Student: The target is a DUF4265 domain-containing protein from Myxococcota.

Its sequence is: MGSPGKRGLAAVATTVSFDKFWTWLAGHANCILRAGTPEVVLIDHEDFHWTLITEDERTLVVQLARAKDLVGELLVFPAEIAYVQVEPGDAEGEWLFECVVESEKAREVAYHFVMAHEYEDVEHRREEKWTH

The starting nanobody binder is: QLQLVESGGGLVQPGGSLRLSCAASGFTLSNYNTAWVRQPHGKGLEYIAQISAPFGDTYYSDSVKGRFTISRDNAKNTLYLQMNSLKPEDTAMYYCAKSRYGDIGDIDYKGQGTQVTVSS

Modelled complex:
Amino acid sequence: MGSPGKRGLAAVATTVSFDKFWTWLAGHANCILRAGTPEVVLIDHEDFHWTLITEDERTLVVQLARAKDLVGELLVFPAEIAYVQVEPGDAEGEWLFECVVESEKAREVAYHFVMAHEYEDVEHRREEKWTH
Amino acid sequence: QLQLVESGGGLVQPGGSLRLSCAASGFTLSNYNTAWVRQPHGKGLEYIAQISAPFGDTYYSDSVKGRFTISRDNAKNTLYLQMNSLKPEDTAMYYCAKSRYGDIGDIDYKGQGTQVTVSS
């Protein structure tokens, strides 16, 4: 289906460049619920915080920590990412971002991010993370 | 209970300006694609301006591009339409609308509308 039945505007894009996604994510890191690869998922928790780091020209790092203790890291290699696909998540107010690597014969999701916007004030520990 | 309440319509002369507001309650605007649509009397709905979620990209129909500006104040959960250089053909009932969760382009809900009349 993809196409709406009531056209009057151009269809809204469902993909963005990785650079646009990363820049946006850097301003919304505290909205990350889960991030990972097909094999490994880092999952947020009330005592955790996320940090985005540019390690060098080829390597980005998504860190999950409790205070100063590293819980995990996701290494992201942006040069291989063709685009980021934006989809609704499983729950209302969640977004799924899939960083896609393409070859001539295959499309693979290298990294994913599930983002919440509606968790603006979860019991004082999660103040509203988005203000525009 | 979901609500979209449009306001700011009225009678204005050609070349004039109006700013429409749409106060939303029961959902967070920035989680949905949201739009202004209009319905000239006796005609169908026309999409005129849209803000996509989550990045806030905007889209305009050719009929209003350059004259209208859609915007959003997330702190107030309010959608706006700044309308400049108004023409008689802009006369219509104006509605704000949101998409269904996960759907793009389909109207899930719209308000009751605000009338804009552009006339000498």

Tutor: Every structure and outcome here is a computed prediction, and nothing comes from measurement.

Student: What happens when the binder takes p.Ser30Phe and p.Tyr101Ser?

Tutor: Ser30 only grazes target His117, while Tyr101 rests against target Pro88 and Glu92. This design outperforms the start in silico and becomes the parent sequence, on which further swaps are made. The binder shifts, with Phe30 against target His117 and Ser101 still against Glu92. Binder Thr28 now meets target Tyr119, and binder Asn31 hydrogen-bonds to target Trp95 and His117. Those bonds may explain the gain, but neither swap can be credited alone.

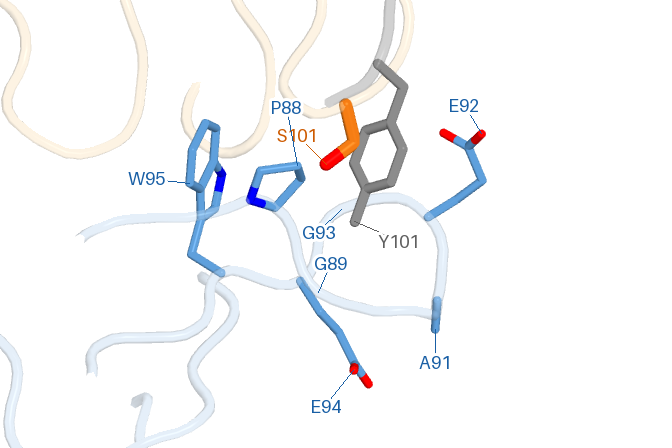
Binder swap p.Tyr101Ser near target Pro88 and Glu92, with the old side chain gray, the new one orange and target residues blue. In every panel, a dashed line is a polar contact in that particular model; the text follows the consensus of the predictions, so the two can differ.

Student: What about p.Pro54Gly?

Tutor: Pro54 nestles among target Trp24, Val86, Trp95 and Phe97. The predicted effect is strongly negative, so proline stays. No reliable binding pose emerges. Glycine probably leaves that hydrophobic patch uncovered and loosens a loop that the proline ring stiffens.

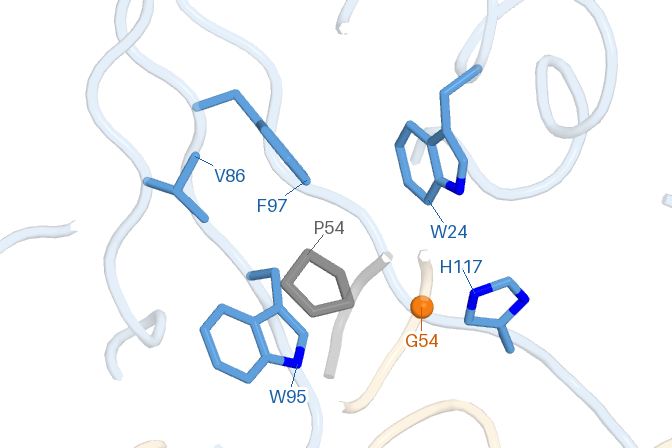
Binder swap p.Pro54Gly, overlaid on the parent pose, near target Trp24, Val86, Trp95 and Phe97.

Student: How does p.Asn31Phe fare?

Tutor: Asn31 touches target Gly93, Ala116 and His117. Its backbone hydrogen-bonds to target Trp95, and its side chain to the backbone of His117. The design underperforms badly in silico and is dropped. Its placement is uncertain, but phenylalanine cannot make the side-chain bond and may be too bulky here.

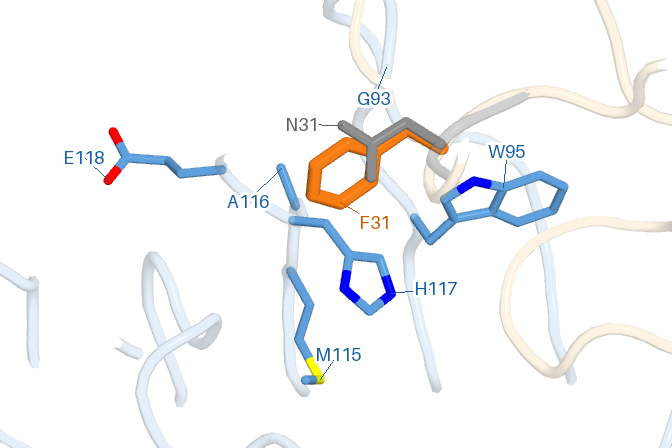
Binder swap p.Asn31Phe, overlaid on the parent pose, near target Gly93, Trp95 and His117.

Student: And p.Phe30Ser with p.Asn31Gly?

Tutor: Phe30 leans on target His117, and Asn31 links target Trp95 and His117. Together the swaps have a large negative predicted effect, leaving the parent sequence unchanged. The binder finds no dependable position. Losing both the ring's packing and the amide's bonding is a plausible cause, though their shares are unknown.

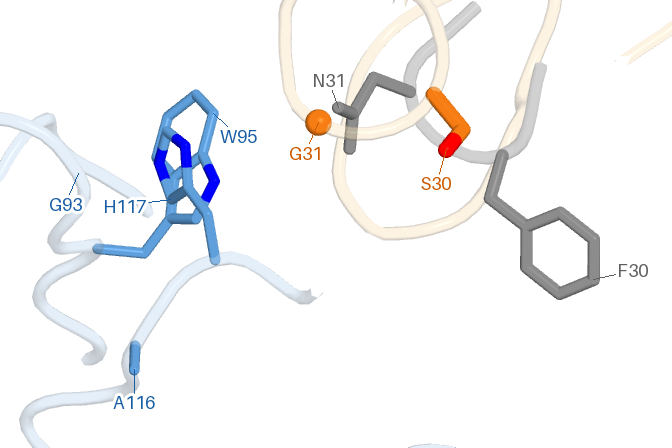
Binder swaps p.Phe30Ser and p.Asn31Gly near target Gly93, Trp95 and His117.

Student: What do p.Asn31Gln and p.Ser101Leu do?

Tutor: Asn31 has those same bonds, and Ser101 lies against target Glu92. In silico this pair greatly underperforms the parent sequence and is discarded. There is no trustworthy pose to inspect. Glutamine's extra carbon could misplace the amide, and leucine may be a poor neighbour for a charged glutamate.

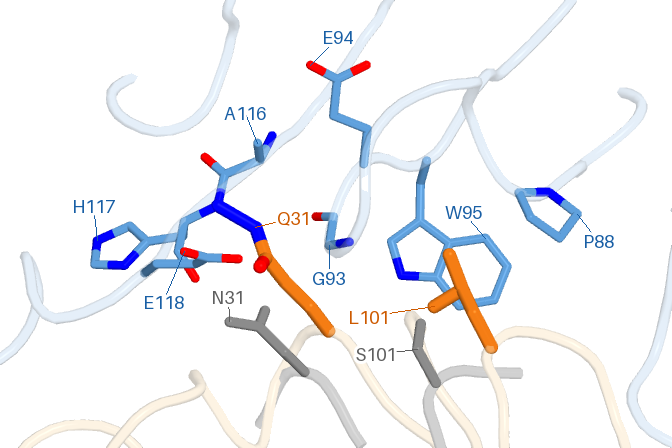
Binder swaps p.Asn31Gln and p.Ser101Leu near target Pro88, Trp95 and His117.

Student: Suppose those positions take p.Asn31Ser and p.Ser101Tyr?

Tutor: Again, Asn31 starts out bonded to target Trp95 and His117, with Ser101 beside target Glu92. The predicted effect is about neutral, and the parent sequence is retained. In a shifted pose, Ser31 hydrogen-bonds to the backbone of target Gly93, and Tyr101 reaches target Pro88. Binder Phe30 gains packing against target Trp24 and Trp95, plus a backbone hydrogen bond to the latter. This arrangement seems to compensate for losing asparagine.

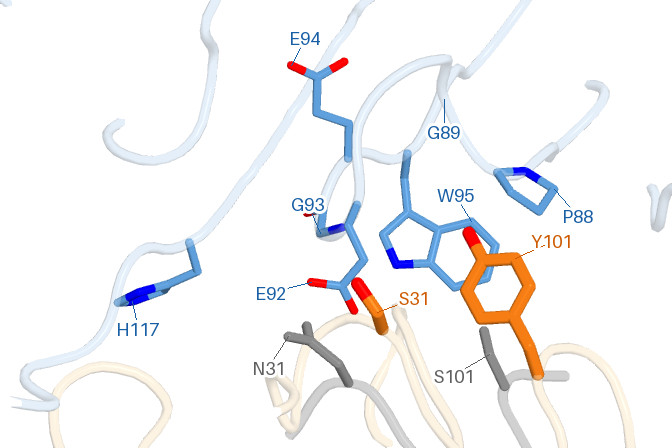
Binder swaps p.Asn31Ser and p.Ser101Tyr near target Pro88, Gly93 and Trp95.

Student: What comes of p.Thr28Tyr with p.Asn31Asp?

Tutor: Thr28 lies along target His117, Glu118 and Tyr119, near Asn31's bond to the His117 backbone. The predicted effect is sharply negative, so neither swap is kept. The modelled pose is unreliable. Aspartate lacks asparagine's hydrogen-bond donor and brings negative charge near target Glu118, while tyrosine may crowd its neighbours. Either could be responsible.

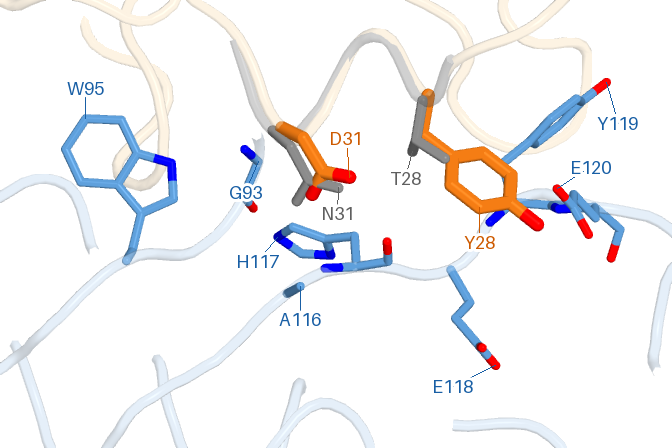
Binder swaps p.Thr28Tyr and p.Asn31Asp, overlaid on the parent pose, near target His117, Glu118 and Tyr119.

Student: And p.Thr28Met alone?

Tutor: Thr28 contacts that same target stretch, His117 to Tyr119. Methionine underperforms in silico and is set aside. No convincing pose results, so it is only an inference that a longer side chain fits poorly here.

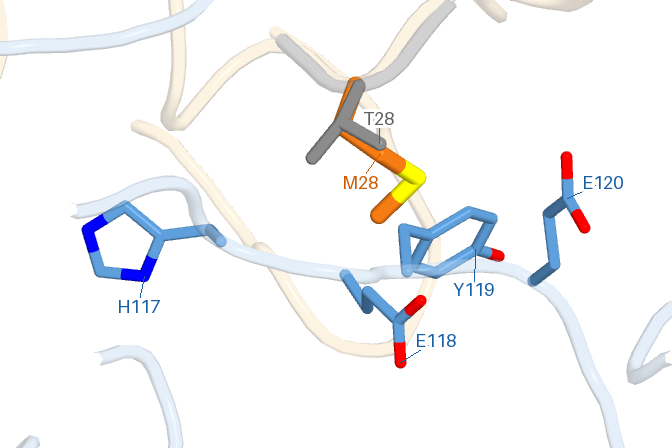
Binder swap p.Thr28Met, overlaid on the parent pose, near target His117, Glu118 and Tyr119.

Student: What does p.Asn33His change?

Tutor: Asn33 has no consistent contact with the target. The predicted effect is positive, and His33 joins the parent sequence. It settles against target Val12 and Trp95, while binder Ser101 gains contact with Trp95 and binder Ile104 with Val12. The larger, flat ring probably fills space that asparagine leaves open.

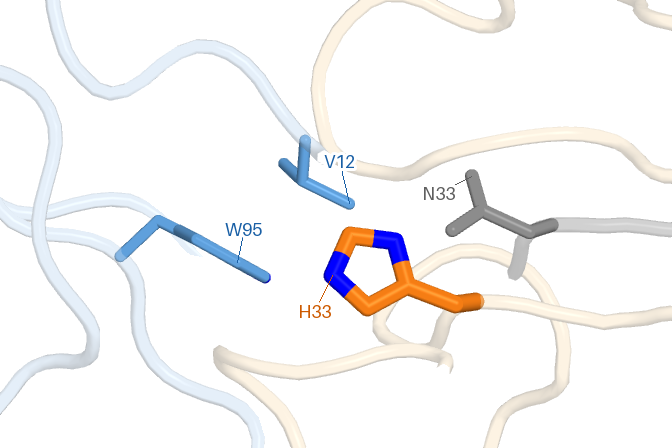
Binder swap p.Asn33His near target Val12 and Trp95.

Student: How about p.Asn31Leu with p.Gln50Val?

Tutor: Asn31 bonds to target Trp95 and His117, while Gln50 touches target Leu9 and hydrogen-bonds to its backbone. This design underperforms in silico and is not carried forward. The binder moves, leaving Leu31 against only target Gly93, and Val50 against target Leu9 and Val12. New contacts form with target Arg7, but binder His33 loses target Trp95. Neither new side chain can hydrogen-bond, which may outweigh the gains.

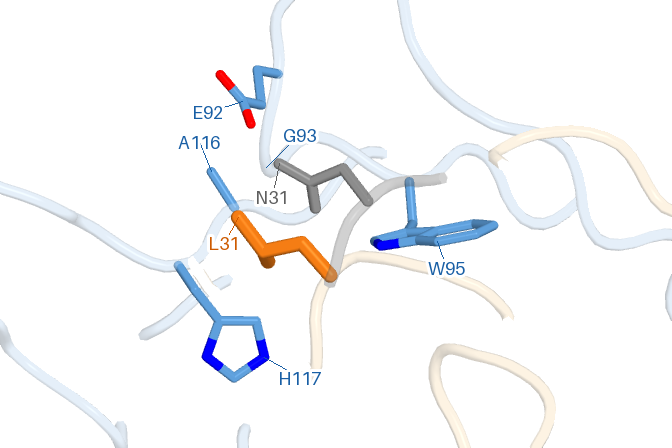
Binder swap p.Asn31Leu near target Gly93, Trp95 and His117.

Student: What is predicted for p.Thr28Ser?

Tutor: In the current parent sequence, Thr28 touches target His117 and Tyr119 and hydrogen-bonds to the Tyr119 backbone. Serine outperforms it in silico and is adopted. Ser28 keeps only the His117 contact, and binder Phe55 loses target Lys20, so these contacts do not explain the gain. Shedding a methyl group might let the loop sit more comfortably.

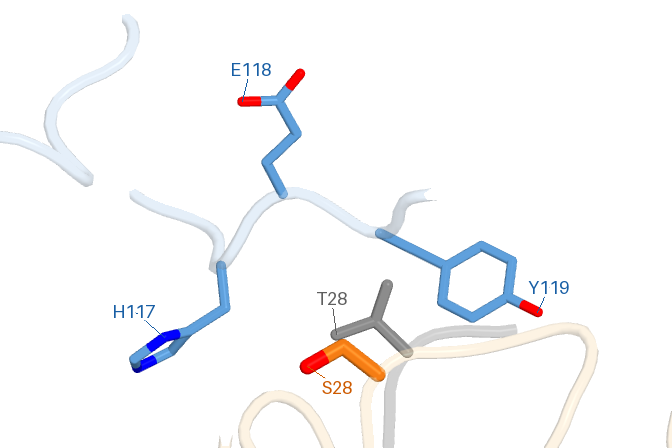
Binder swap p.Thr28Ser near target His117, Glu118 and Tyr119.

Student: And p.Tyr32Leu?

Tutor: Tyr32 both presses against target Glu92 and hydrogen-bonds to it. The swap has a strongly negative predicted effect, so tyrosine remains. Leu32 still touches Glu92 but makes no hydrogen bond. As the pose shifts, binder Lys98 gains a salt bridge to that glutamate, yet binder Asn31 loses target Ala116 and binder Ile104 loses target Val12. Tyrosine's ring and hydroxyl probably help orient the binder.

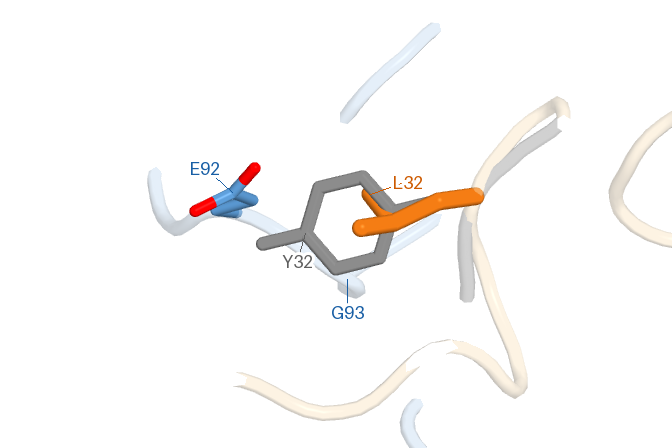
Binder swap p.Tyr32Leu near target Glu92 and Gly93.

Student: What follows from p.Phe27Leu with p.Ser28His?

Tutor: Phe27 just brushes target Tyr119, and Ser28 sits against target His117. The design underperforms by a wide margin in silico, and the parent sequence stands. Leu27 has no lasting target contact, and His28 meets Tyr119 in an altered pose. Hydrogen bonds from binder Gly26 to target Tyr119 and from binder Asn31 to the target His117 backbone disappear. Histidine may displace the loop, or Phe27 may be needed to support it from within.

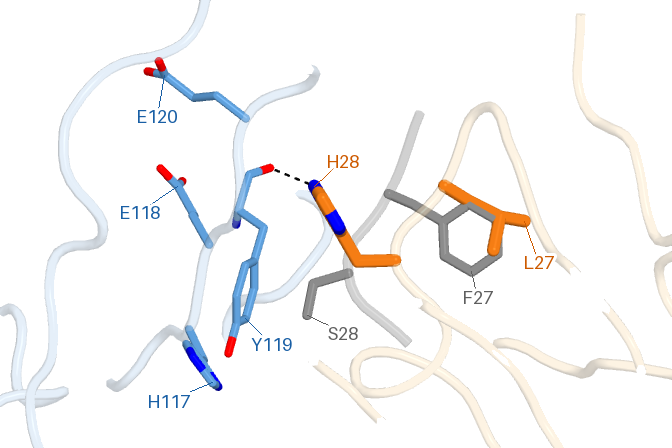
Binder swaps p.Phe27Leu and p.Ser28His near target His117 and Tyr119.

Student: How do p.Gly26Val and p.Ser28Tyr fare?

Tutor: Gly26 hydrogen-bonds through its backbone to target Tyr119, while Ser28 touches target His117. The predicted effect is heavily negative, and both swaps are dropped. Val26 makes no stable contact, and Tyr28 lies against Tyr119. The binder repositions, so its Arg100 reaches target Pro88 and Ala91, but its Asn31 loses the bonds to target Trp95 and His117. Added bulk or the loss of glycine's flexibility could be unseating the loop.

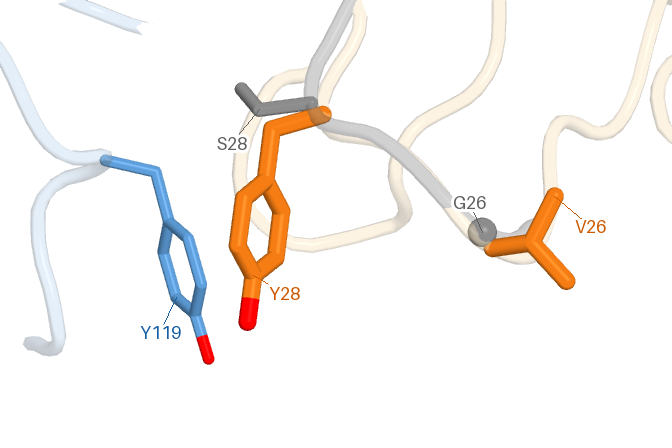
Binder swaps p.Gly26Val and p.Ser28Tyr near target Tyr119, with the parent binder overlaid on the new pose.

Student: What about p.Phe55Pro with p.Tyr59Met?

Tutor: Phe55 sits among target Val16, Trp24, Val86 and Phe97, and Tyr59 touches target Ala10. In silico the pair severely underperforms the parent sequence, which is kept. The binder cannot be placed with confidence. Proline probably cannot fill the hydrophobic space as phenylalanine does and may distort the loop, though the methionine could also contribute.

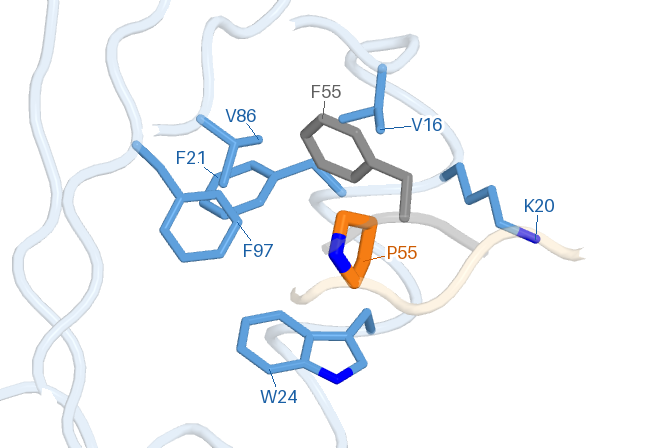
Binder swap p.Phe55Pro near target Val16, Trp24, Val86 and Phe97.

Student: And p.Phe30Asn with p.Ser52Ile?

Tutor: Phe30 rests on target His117, and Ser52 hardly reaches target Val12. A large negative predicted effect leaves the parent sequence as it is. Asn30 touches and hydrogen-bonds to His117, and Ile52 packs against Val12. However, the pose moves, breaking the backbone hydrogen bonds from binder Gly26 to target Tyr119 and from binder Asn31 to target Trp95. The local gains seem to cost the wider fit.

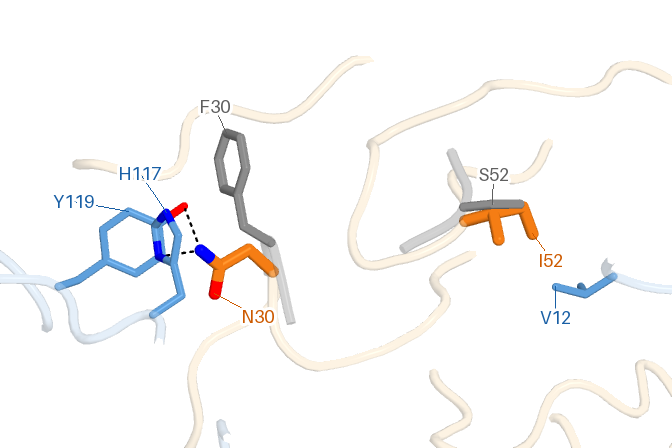
Binder swaps p.Phe30Asn and p.Ser52Ile near target Val12, His117 and Tyr119.

Student: Which design is best overall?

Tutor: The one carrying p.Thr28Ser, p.Ser30Phe, p.Asn33His and p.Tyr101Ser. It far outperforms the start in silico, and its interface is predicted with confidence.

Its sequence is: QLQLVESGGGLVQPGGSLRLSCAASGFSLFNYHTAWVRQPHGKGLEYIAQISAPFGDTYYSDSVKGRFTISRDNAKNTLYLQMNSLKPEDTAMYYCAKSRSGDIGDIDYKGQGTQVTVSS

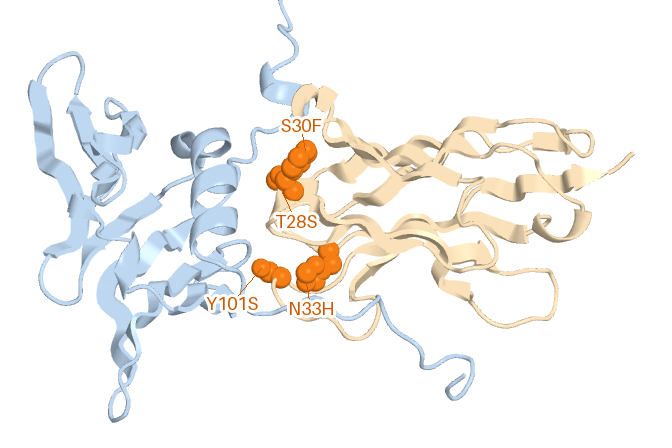
The whole final complex, with the target pale blue, the binder pale orange and side chains that differ from the start as orange spheres.

Student: So what does this target want from a binder?

Tutor: The predictions favor hydrophobic rings, binder Pro54 and Phe55, over the patch formed by target Val16, Trp24, Val86, Trp95 and Phe97. Binder His33 extends that packing across target Trp95 and Val12, while binder Tyr47, Gln50 and Tyr59 line the target loop from Arg7 to Ala10.

They also favor precisely placed hydrogen bonds: binder Asn31 to target Trp95 and His117, binder Tyr32 to target Glu92, and the backbone of binder Gly26 to target Tyr119. Beside target His117, a small serine suits binder position 28. Phenylalanine appears to suit position 30, although it never changes alone.

In the binder, they argue against bulk at 28, removing the rings at 32 and 54, and probably proline at 55. Replacing Asn31 is risky, since only serine, paired with Tyr101, holds level. New contacts are a poor predicted bargain when they come with a shift that unseats the binder's loop from Gly26 to Tyr32 without replacing its hydrogen bonds.